Changing a nanobody against a STAS/SEC14 domain protein

An aspartate stands out on a helix of the target, a STAS/SEC14 domain-containing protein from Flavobacteriaceae. It offers a charged hydrogen-bonding group beside a largely hydrophobic patch, formed where the helix lies next to a strand. The binder is a nanobody, and each chain is numbered sequentially as shown.

Target sequence: MKKTLKLPVGTFYIYNDYLIVEANEGETVTVESNDILVDIADTYYSGKEFVYITNRINSYSVDPAVYSKTSLITNLVGFAVVATNYISLSNAEIEKLFLSKPFESFTELEKAISWAKSIIKQNNTNIKTSDF

Starting nanobody: QVQLVESVGGLVQPGDSLRLSCAASGPTFRKLIIAWFRQVPGKEREFVSHILFKTVKKYADSVEGRFTISRDSAKRTVYLQMNTLAPEDTAAYYCAAQRDHGDFNSDEEAFDSWGQGTLVTVSS

The two are predicted to dock like this:
């Protein structure tokens, strides 16, 4: 079932195949934020793949250096940014350069969710194909 | 149905260090919020620190910088490292657990499982 965690850094909506995170106003996403993501990946997504969706409804900062650590999370298979303002979308294009996982920006949450589901479905198909 | 068992406390001198442990039994250890509270006789129980997962931590202002909370999932144990102890830290220390809570808060009422407590005395 779905679970919601309200933490000081933001709210985490945990679904079966994707995680939606909404950071709180004025926060800075750093290495500490990645440690929380690692904890969630190990606790709720052990043995399965998931996509991370950041829904940027508040103003906050991201240190792009965090993405070298995020790239090491083996069961994270996609990263989506949802934002409607120009600054956040421009920042996401820079952040994309630092992550070695599939990374896409969206202006609507529903489209990010659809993309997450397609990434999970594609990975399952690729795994089956490679067995041949 | 979580059961919590604290380590034995102790009598120490001002400036000393002491480490308390809280062993948790029962399902879902990884998802528990585990906290330390303390109580001086005649006063309300007060929050000291809590932890979710390995890295999501909070400390009371009176102990931040001196106390460290940590967690060992293999041993199903949470630790409270107490450094630079002062007479004001003398209290009964309790560990507590909060199941499946959607909010990472320090309110005593949010915790539904409690240990029996262990006494820490810092001589004056």
């Amino acid at each position: 079932m779905k679970k919601t965690l309200k933490l000081p850094v933001g709210t985490f909506y945990i679904y079966n195949d994707y995680l939606i995170v909404e950071a709180n106003e004025g926060e800075t996403v750093t290495v500490e934020s990645n440690d929380i993501l690692v904890d969630i990946a190990d606790t709720y997504y052990s043995g399965k793949e998931f996509v991370y969706i950041t829904n940027r409804i508040n103003s906050y900062s991201v240190d792009p250096a965090v993405y070298s650590k995020t790239s090491l999370i083996t069961n994270l298979v996609g990263f989506a940014v949802v934002a409607t303002n120009y600054i956040s979308l421009s920042n996401a294009e820079i952040e994309k350069l630092f992550l070695s996982k599939p990374f896409e920006s969206f202006t609507e949450l529903e489209k990010a969710i659809s993309w997450a589901k397609s990434i999970i479905k594609q990975n399952n198909t690729n795994i089956k194909t490679s067995d041949f | 149905q979580v059961q919590l068992v604290e380590s034995v406390g102790g009598l120490v001198q001002p400036g000393d260090s002491l480490r308390l442990s809280c062993a948790a039994s029962g399902p879902t250890f990884r998802k528990l919020i585990i906290a330390w509270f303390r109580q001086v006789p005649g006063k309300e129980r007060e929050f000291v620190s809590h932890i979710l997962f390995k890295t999501v931590k909070k400390y009371a202002d009176s102990v931040e910088g001196r106390f460290t909370i940590s967690r060992d999932s293999a041993k199903r144990t949470v630790y409270l490292q107490m450094n630079t102890l002062a007479p004001e830290d003398t209290a009964a220390y309790y560990c507590a657990a909060q199941r499946d809570h959607g909010d990472f808060n320090s309110d005593e009422e949010a915790f539904d499982s409690w240990g029996q407590g262990t006494l820490v005395t810092v001589s004056s």

All structures and shifts in binding described here are computed predictions, not measurements.

At the start, the nanobody's CDR2 loop reaches that aspartate, Asp39, through the backbone of Lys54, while its Phe53 and Val56 cover the hydrophobic patch. CDR1 meets the end of the helix, and CDR3 runs along the strand. Each design is made from the running best and compared with it.

The first design carries G102S in CDR3 and is predicted to bind more tightly. Serine keeps glycine's main-chain hydrogen bond to the backbone of target Lys6, so the contacts do not explain the gain, though a less flexible loop might. Ser102 is carried forward.

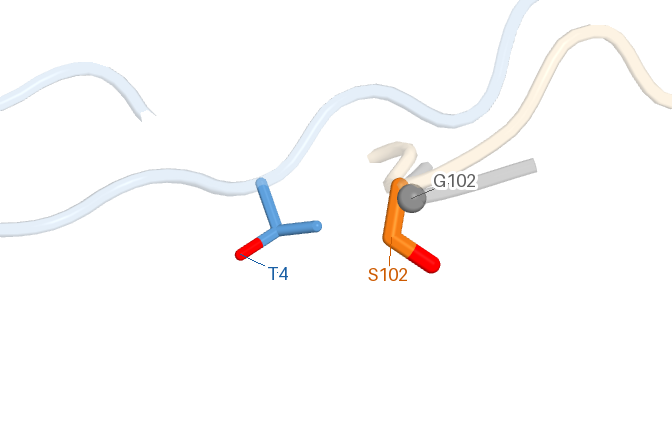
G102S is shown near target Thr4, with the old side chain in gray, the new one in orange and the target in blue. Each close-up shows one of several predicted models, with close polar atoms joined by dashes; only those that persist from model to model count as bonds in the text.

With F53V in CDR2, the nanobody is predicted to bind far more weakly. The phenylalanine ring spans target Leu5 on the strand and Asp39, Ile40, Thr43 and Tyr44 on the helix. With valine, no reliable placement on the target emerges, perhaps because its short side chain cannot bridge the two. Phe53 stays.

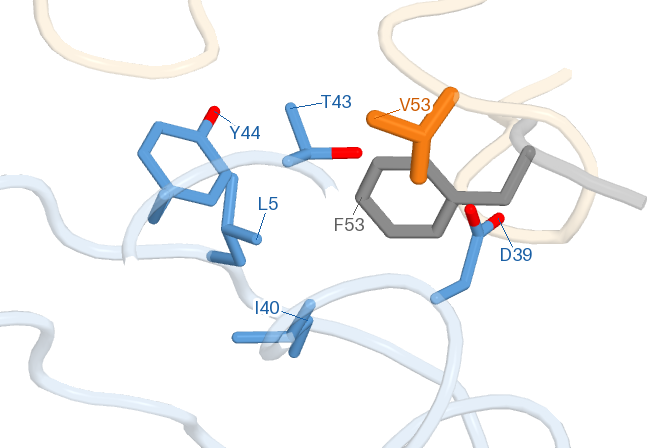
F53V is shown among target Leu5, Asp39, Ile40, Thr43 and Tyr44.

F53L, at the same position, is predicted to bind more weakly. Leucine still meets target Asp39 and Thr43 but loses Leu5, Ile40 and Tyr44, the hydrophobic part of the patch. A new backbone hydrogen bond from binder Thr55 to target Asp39 apparently cannot compensate, and the change is dropped.

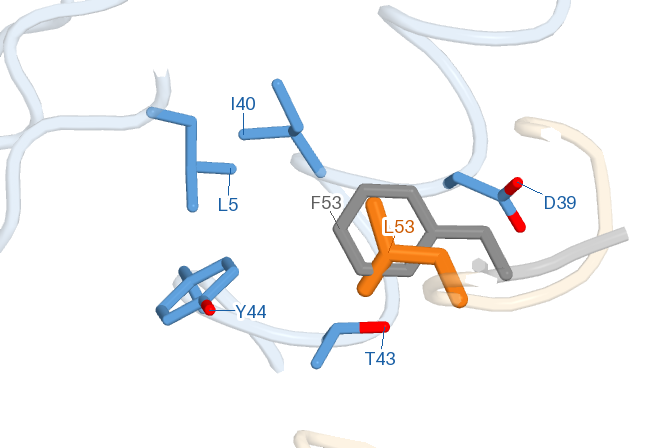
F53L is shown with target Leu5, Asp39, Ile40, Thr43 and Tyr44.

A design combining R30I in CDR1 with T55N and V56Y in CDR2 is predicted to bind more weakly. Ile30 rests on target Thr43, which arginine only grazes. Asn55 bonds with target Asp39 but gives up threonine's contact with Asp35, and Tyr56 covers target Leu7 and Ile36 as valine does. Binder Lys54 also loses its backbone bond to Asp39. No single change can be blamed, and none is kept.

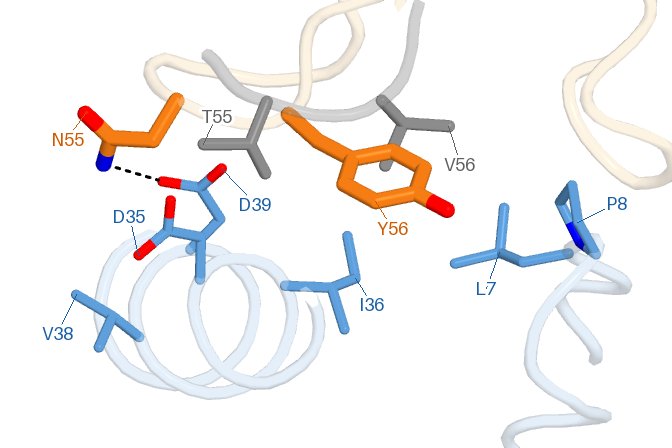
V56Y and T55N are shown with target Leu7, Asp35, Ile36 and Asp39.

K31E reverses a charge in CDR1 and leaves predicted binding about the same. Lysine lies against target Thr43 and Tyr44, glutamate against Tyr44 alone, and binder Thr55 gains a backbone bond to target Asp39. The sign of the charge seems to matter little beside these neutral residues. The running best retains Lys31.

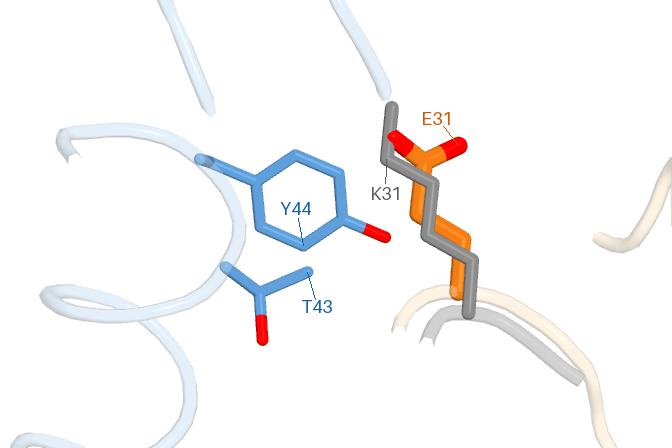
K31E is shown beside target Thr43 and Tyr44.

Placing a ring there, K31Y, gives a design predicted to bind more weakly. Tyrosine keeps lysine's contacts with target Thr43 and Tyr44, while binder Arg30 and Thr55 add contacts with target Thr43 and Asp39, respectively. Nothing in these contacts accounts for the loss. The change is set aside.

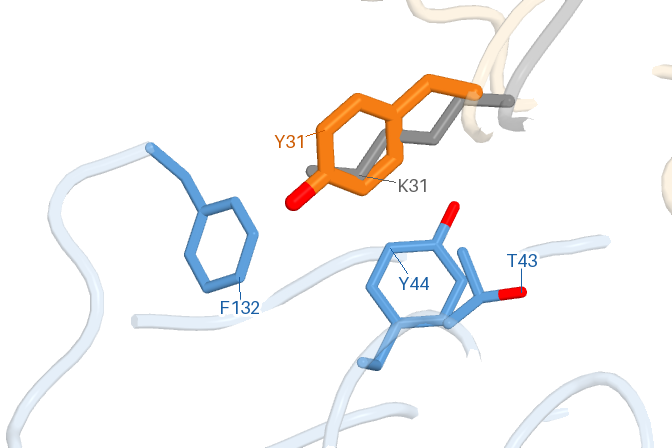
K31Y is shown with target Thr43, Tyr44 and Phe132.

In CDR3, D100L is predicted to bind more weakly. Asp100 forms a salt bridge with target Lys3 in the starting design, although it only brushes that lysine in the running best. With leucine, the binding geometry becomes uncertain. An acid may suit the nearby positive charge or support the loop's shape, and Asp100 remains.

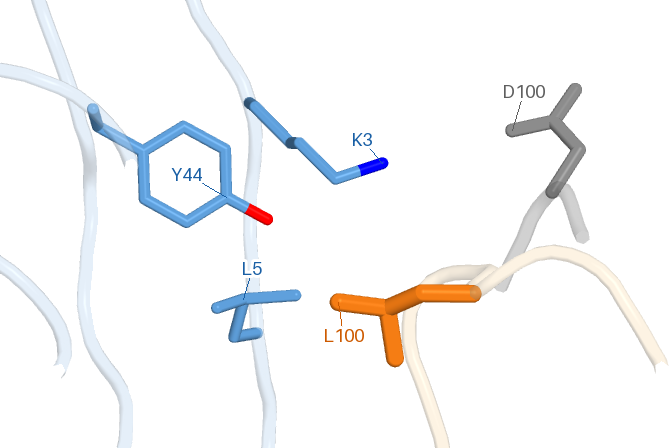
D100L is shown near target Lys3, Leu5 and Tyr44.

Back in CDR1, the K31L design is predicted to bind more weakly. Leucine hardly reaches lysine's partners, target Thr43 and Tyr44, and binder Phe53 slips off target Ile40 and Tyr44. Binder His101 trades its backbone bond to target Lys3 for packing there and a hydrogen bond to Tyr44, while binder Thr55 gains a backbone bond to target Asp39. The disturbance around Phe53 may be the cost, and Lys31 stays.

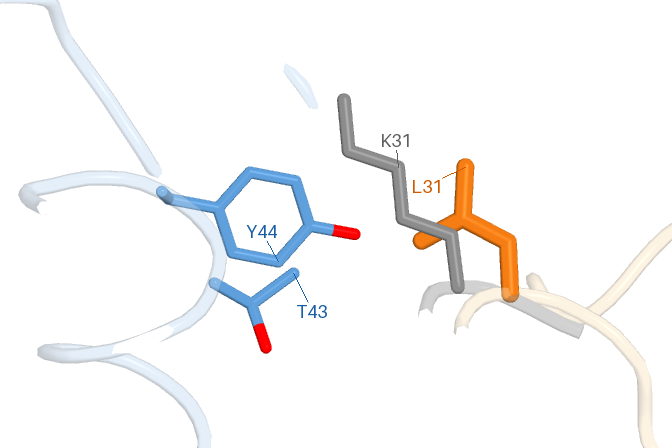
K31L is shown beside target Thr43 and Tyr44.

F53S puts a small polar residue into CDR2, and the design is predicted to bind far more weakly. It yields no trustworthy model of the complex. Serine presumably offers too little nonpolar surface to replace the ring against target Leu5, Ile40 and Tyr44. The running best is unchanged.

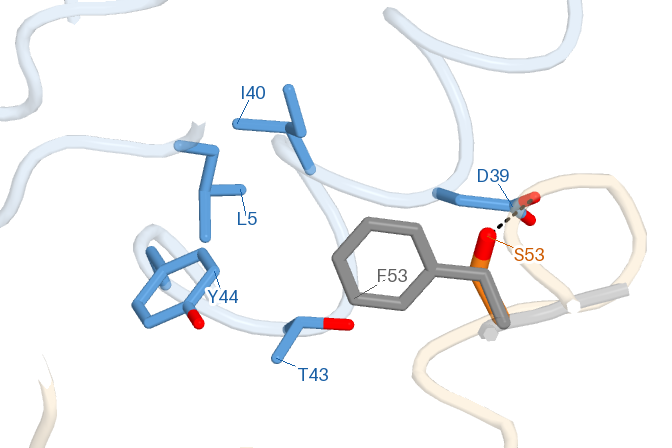
F53S is shown among target Leu5, Asp39, Ile40, Thr43 and Tyr44.

With H101Y in CDR3, the nanobody is predicted to bind more tightly. Histidine contributes only a backbone hydrogen bond to target Lys3; tyrosine keeps it and also lies against Lys3 and Leu5. Its larger ring plausibly suits the leucine and the lysine's hydrocarbon stem. Binder Thr55 also gains packing and a backbone bond with target Asp39. This becomes the running best.

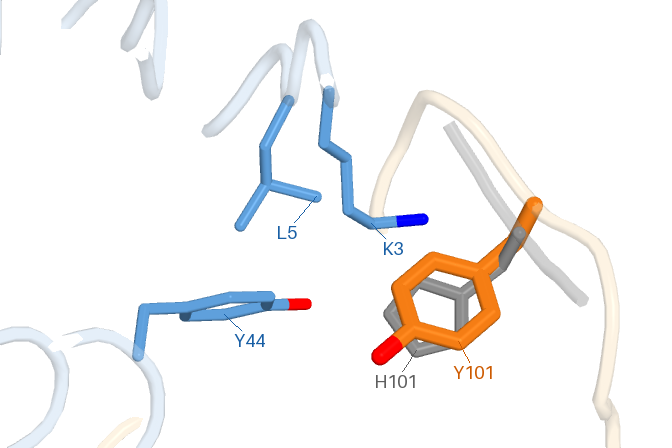
H101Y is shown with target Lys3, Leu5 and Tyr44.

The next design joins R30Q in CDR1 to S102T and N105S in CDR3, and is predicted to bind more tightly. Gln30 settles on target Thr43, where arginine only skims Asp42 and Thr43. Thr102 preserves the backbone pairing with target Lys6, and binder position 105 makes no lasting contact before or after. Better packing or threonine's preference for extended backbones could help, but the credit cannot be divided. All three changes are carried forward.

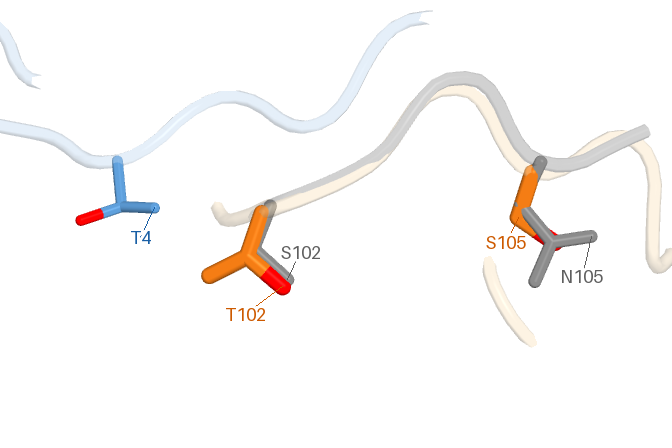
S102T and N105S are shown with target Thr4.

Together, L52P and K54M in CDR2 and T102S in CDR3 give a design predicted to bind far more weakly. In the running best, Leu52 touches target Leu5, and the backbones of Lys54 and Thr102 bond to target Asp39 and Lys6. The new design cannot be placed with confidence. Proline may distort the backbone next to binder Phe53, but its effect is not isolated. All three are discarded.

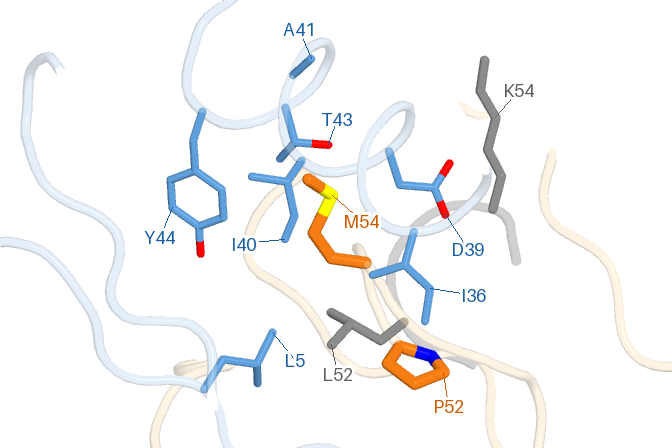
K54M and L52P are laid onto the earlier design's pose, near target Leu5, Ile36, Asp39, Ile40 and Tyr44.

After K54R in CDR2, predicted binding is essentially unchanged. Arginine keeps the backbone bond to target Asp39 and adds a salt bridge to it, while binder Gln30 loses its contact with target Thr43. These may offset each other, or the bridge may be worth little because both charges must shed water to pair. Lys54 stays.

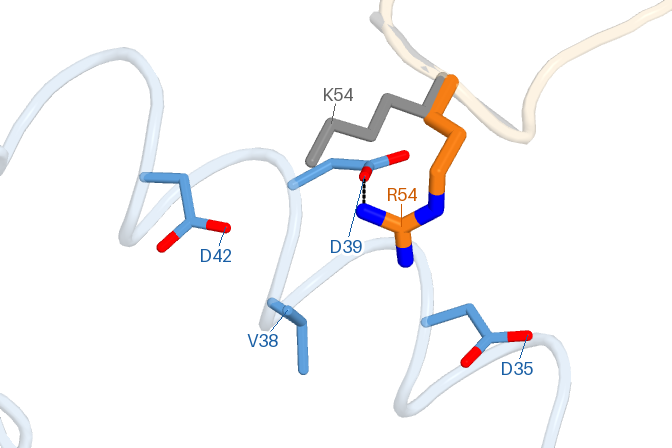
K54R is shown with target Asp35, Val38, Asp39 and Asp42.

The Y101M design is predicted to bind far more weakly. Methionine preserves CDR3's backbone bond to target Lys3 but loses tyrosine's packing against Lys3 and Leu5. A flexible hydrophobic chain seems a poor substitute for a flat ring here, and Tyr101 is retained.

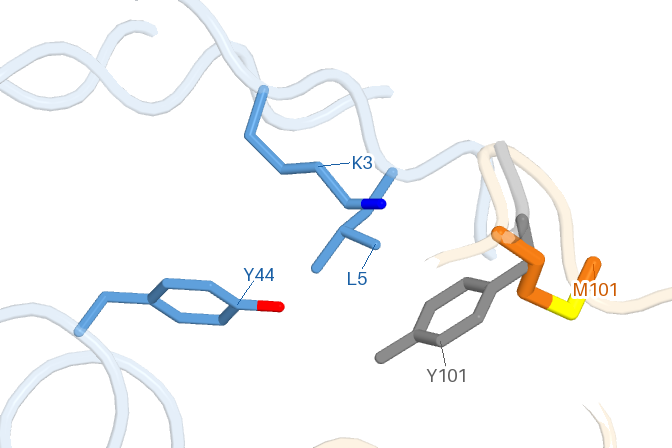
Y101M is shown near target Lys3, Leu5 and Tyr44.

Further along CDR3, F104L makes little difference to predicted binding. Leucine leans on target Leu7 just as phenylalanine does, suggesting that this contact can be made without an aromatic ring. The running best keeps Phe104.

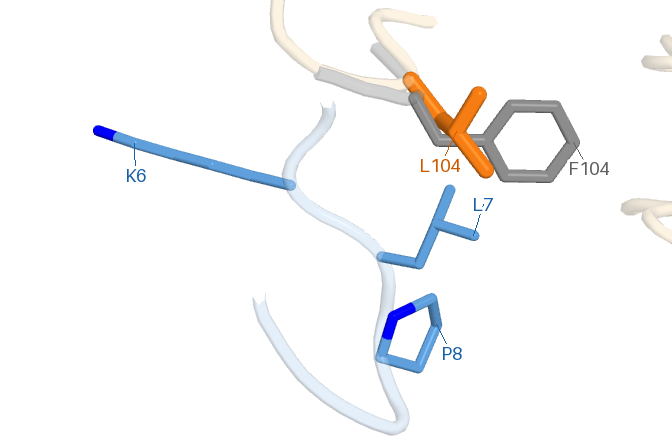
F104L is shown beside target Lys6, Leu7 and Pro8.

Y101F removes a hydroxyl from CDR3, and the design is predicted to bind more weakly. Phenylalanine keeps the backbone bond to target Lys3 and the packing against Lys3 and Leu5, so the contacts leave the loss unexplained. The hydroxyl may suit a partly exposed site near a charge. Tyr101 stays.

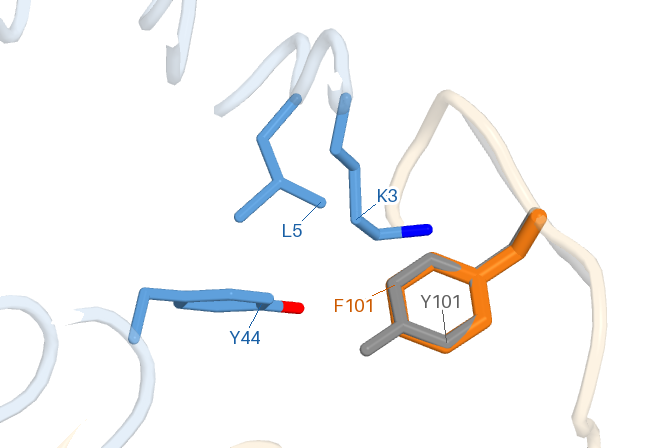
Y101F is shown with target Lys3, Leu5 and Tyr44.

F53V, now made in the running best that carries Tyr101, is predicted to bind far more weakly. Valine reaches target Asp39 and Thr43 but not Leu5, Ile40 or Tyr44. Binder Lys54 gains packing against target Asp39, and binder Thr55 loses target Asp35. The gains elsewhere apparently do not make the ring dispensable, and the change is dropped.

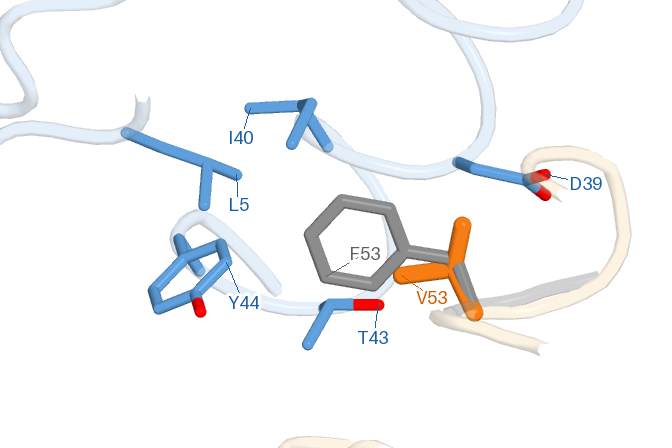
F53V is shown against target Leu5, Asp39, Ile40, Thr43 and Tyr44.

The best design overall differs from the start by R30Q, H101Y, G102T (by way of serine) and N105S. It is predicted to bind far more tightly than the starting nanobody, with moderate confidence in the modelled interface.

Final nanobody: QVQLVESVGGLVQPGDSLRLSCAASGPTFQKLIIAWFRQVPGKEREFVSHILFKTVKKYADSVEGRFTISRDSAKRTVYLQMNTLAPEDTAAYYCAAQRDYTDFSSDEEAFDSWGQGTLVTVSS

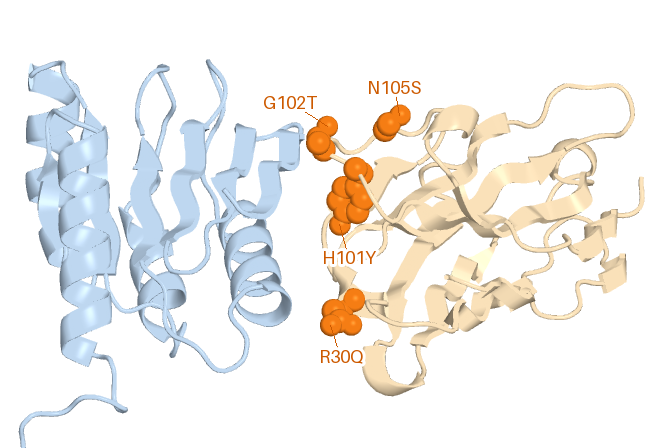
The whole final complex is shown with the target in pale blue, the binder in pale orange and the side chains that differ from the start as orange spheres.

The predictions favor a binder that holds this target's helix and strand with two aromatic side chains. Binder position 53 wants phenylalanine, which reaches target Leu5, Ile40 and Tyr44; leucine falls short, and valine and serine far shorter. Binder position 101 wants tyrosine against target Lys3 and Leu5, in preference to histidine, phenylalanine or methionine.

Around these rings, the favored design keeps backbone hydrogen bonds from binder positions 54 and 55 to target Asp39, and from 101 and 102 to target Lys3 and Lys6. On the binder, serine is preferred to glycine at 102, while Thr102, Gln30 and Ser105 are supported only as a group. Position 31 appears to suit a flexible charged side chain of either sign, and 104 accepts phenylalanine or leucine. The predictions argue against shrinking Phe53, against leucine or tyrosine at 31, against leucine in place of Asp100 and, less certainly, against proline at 52.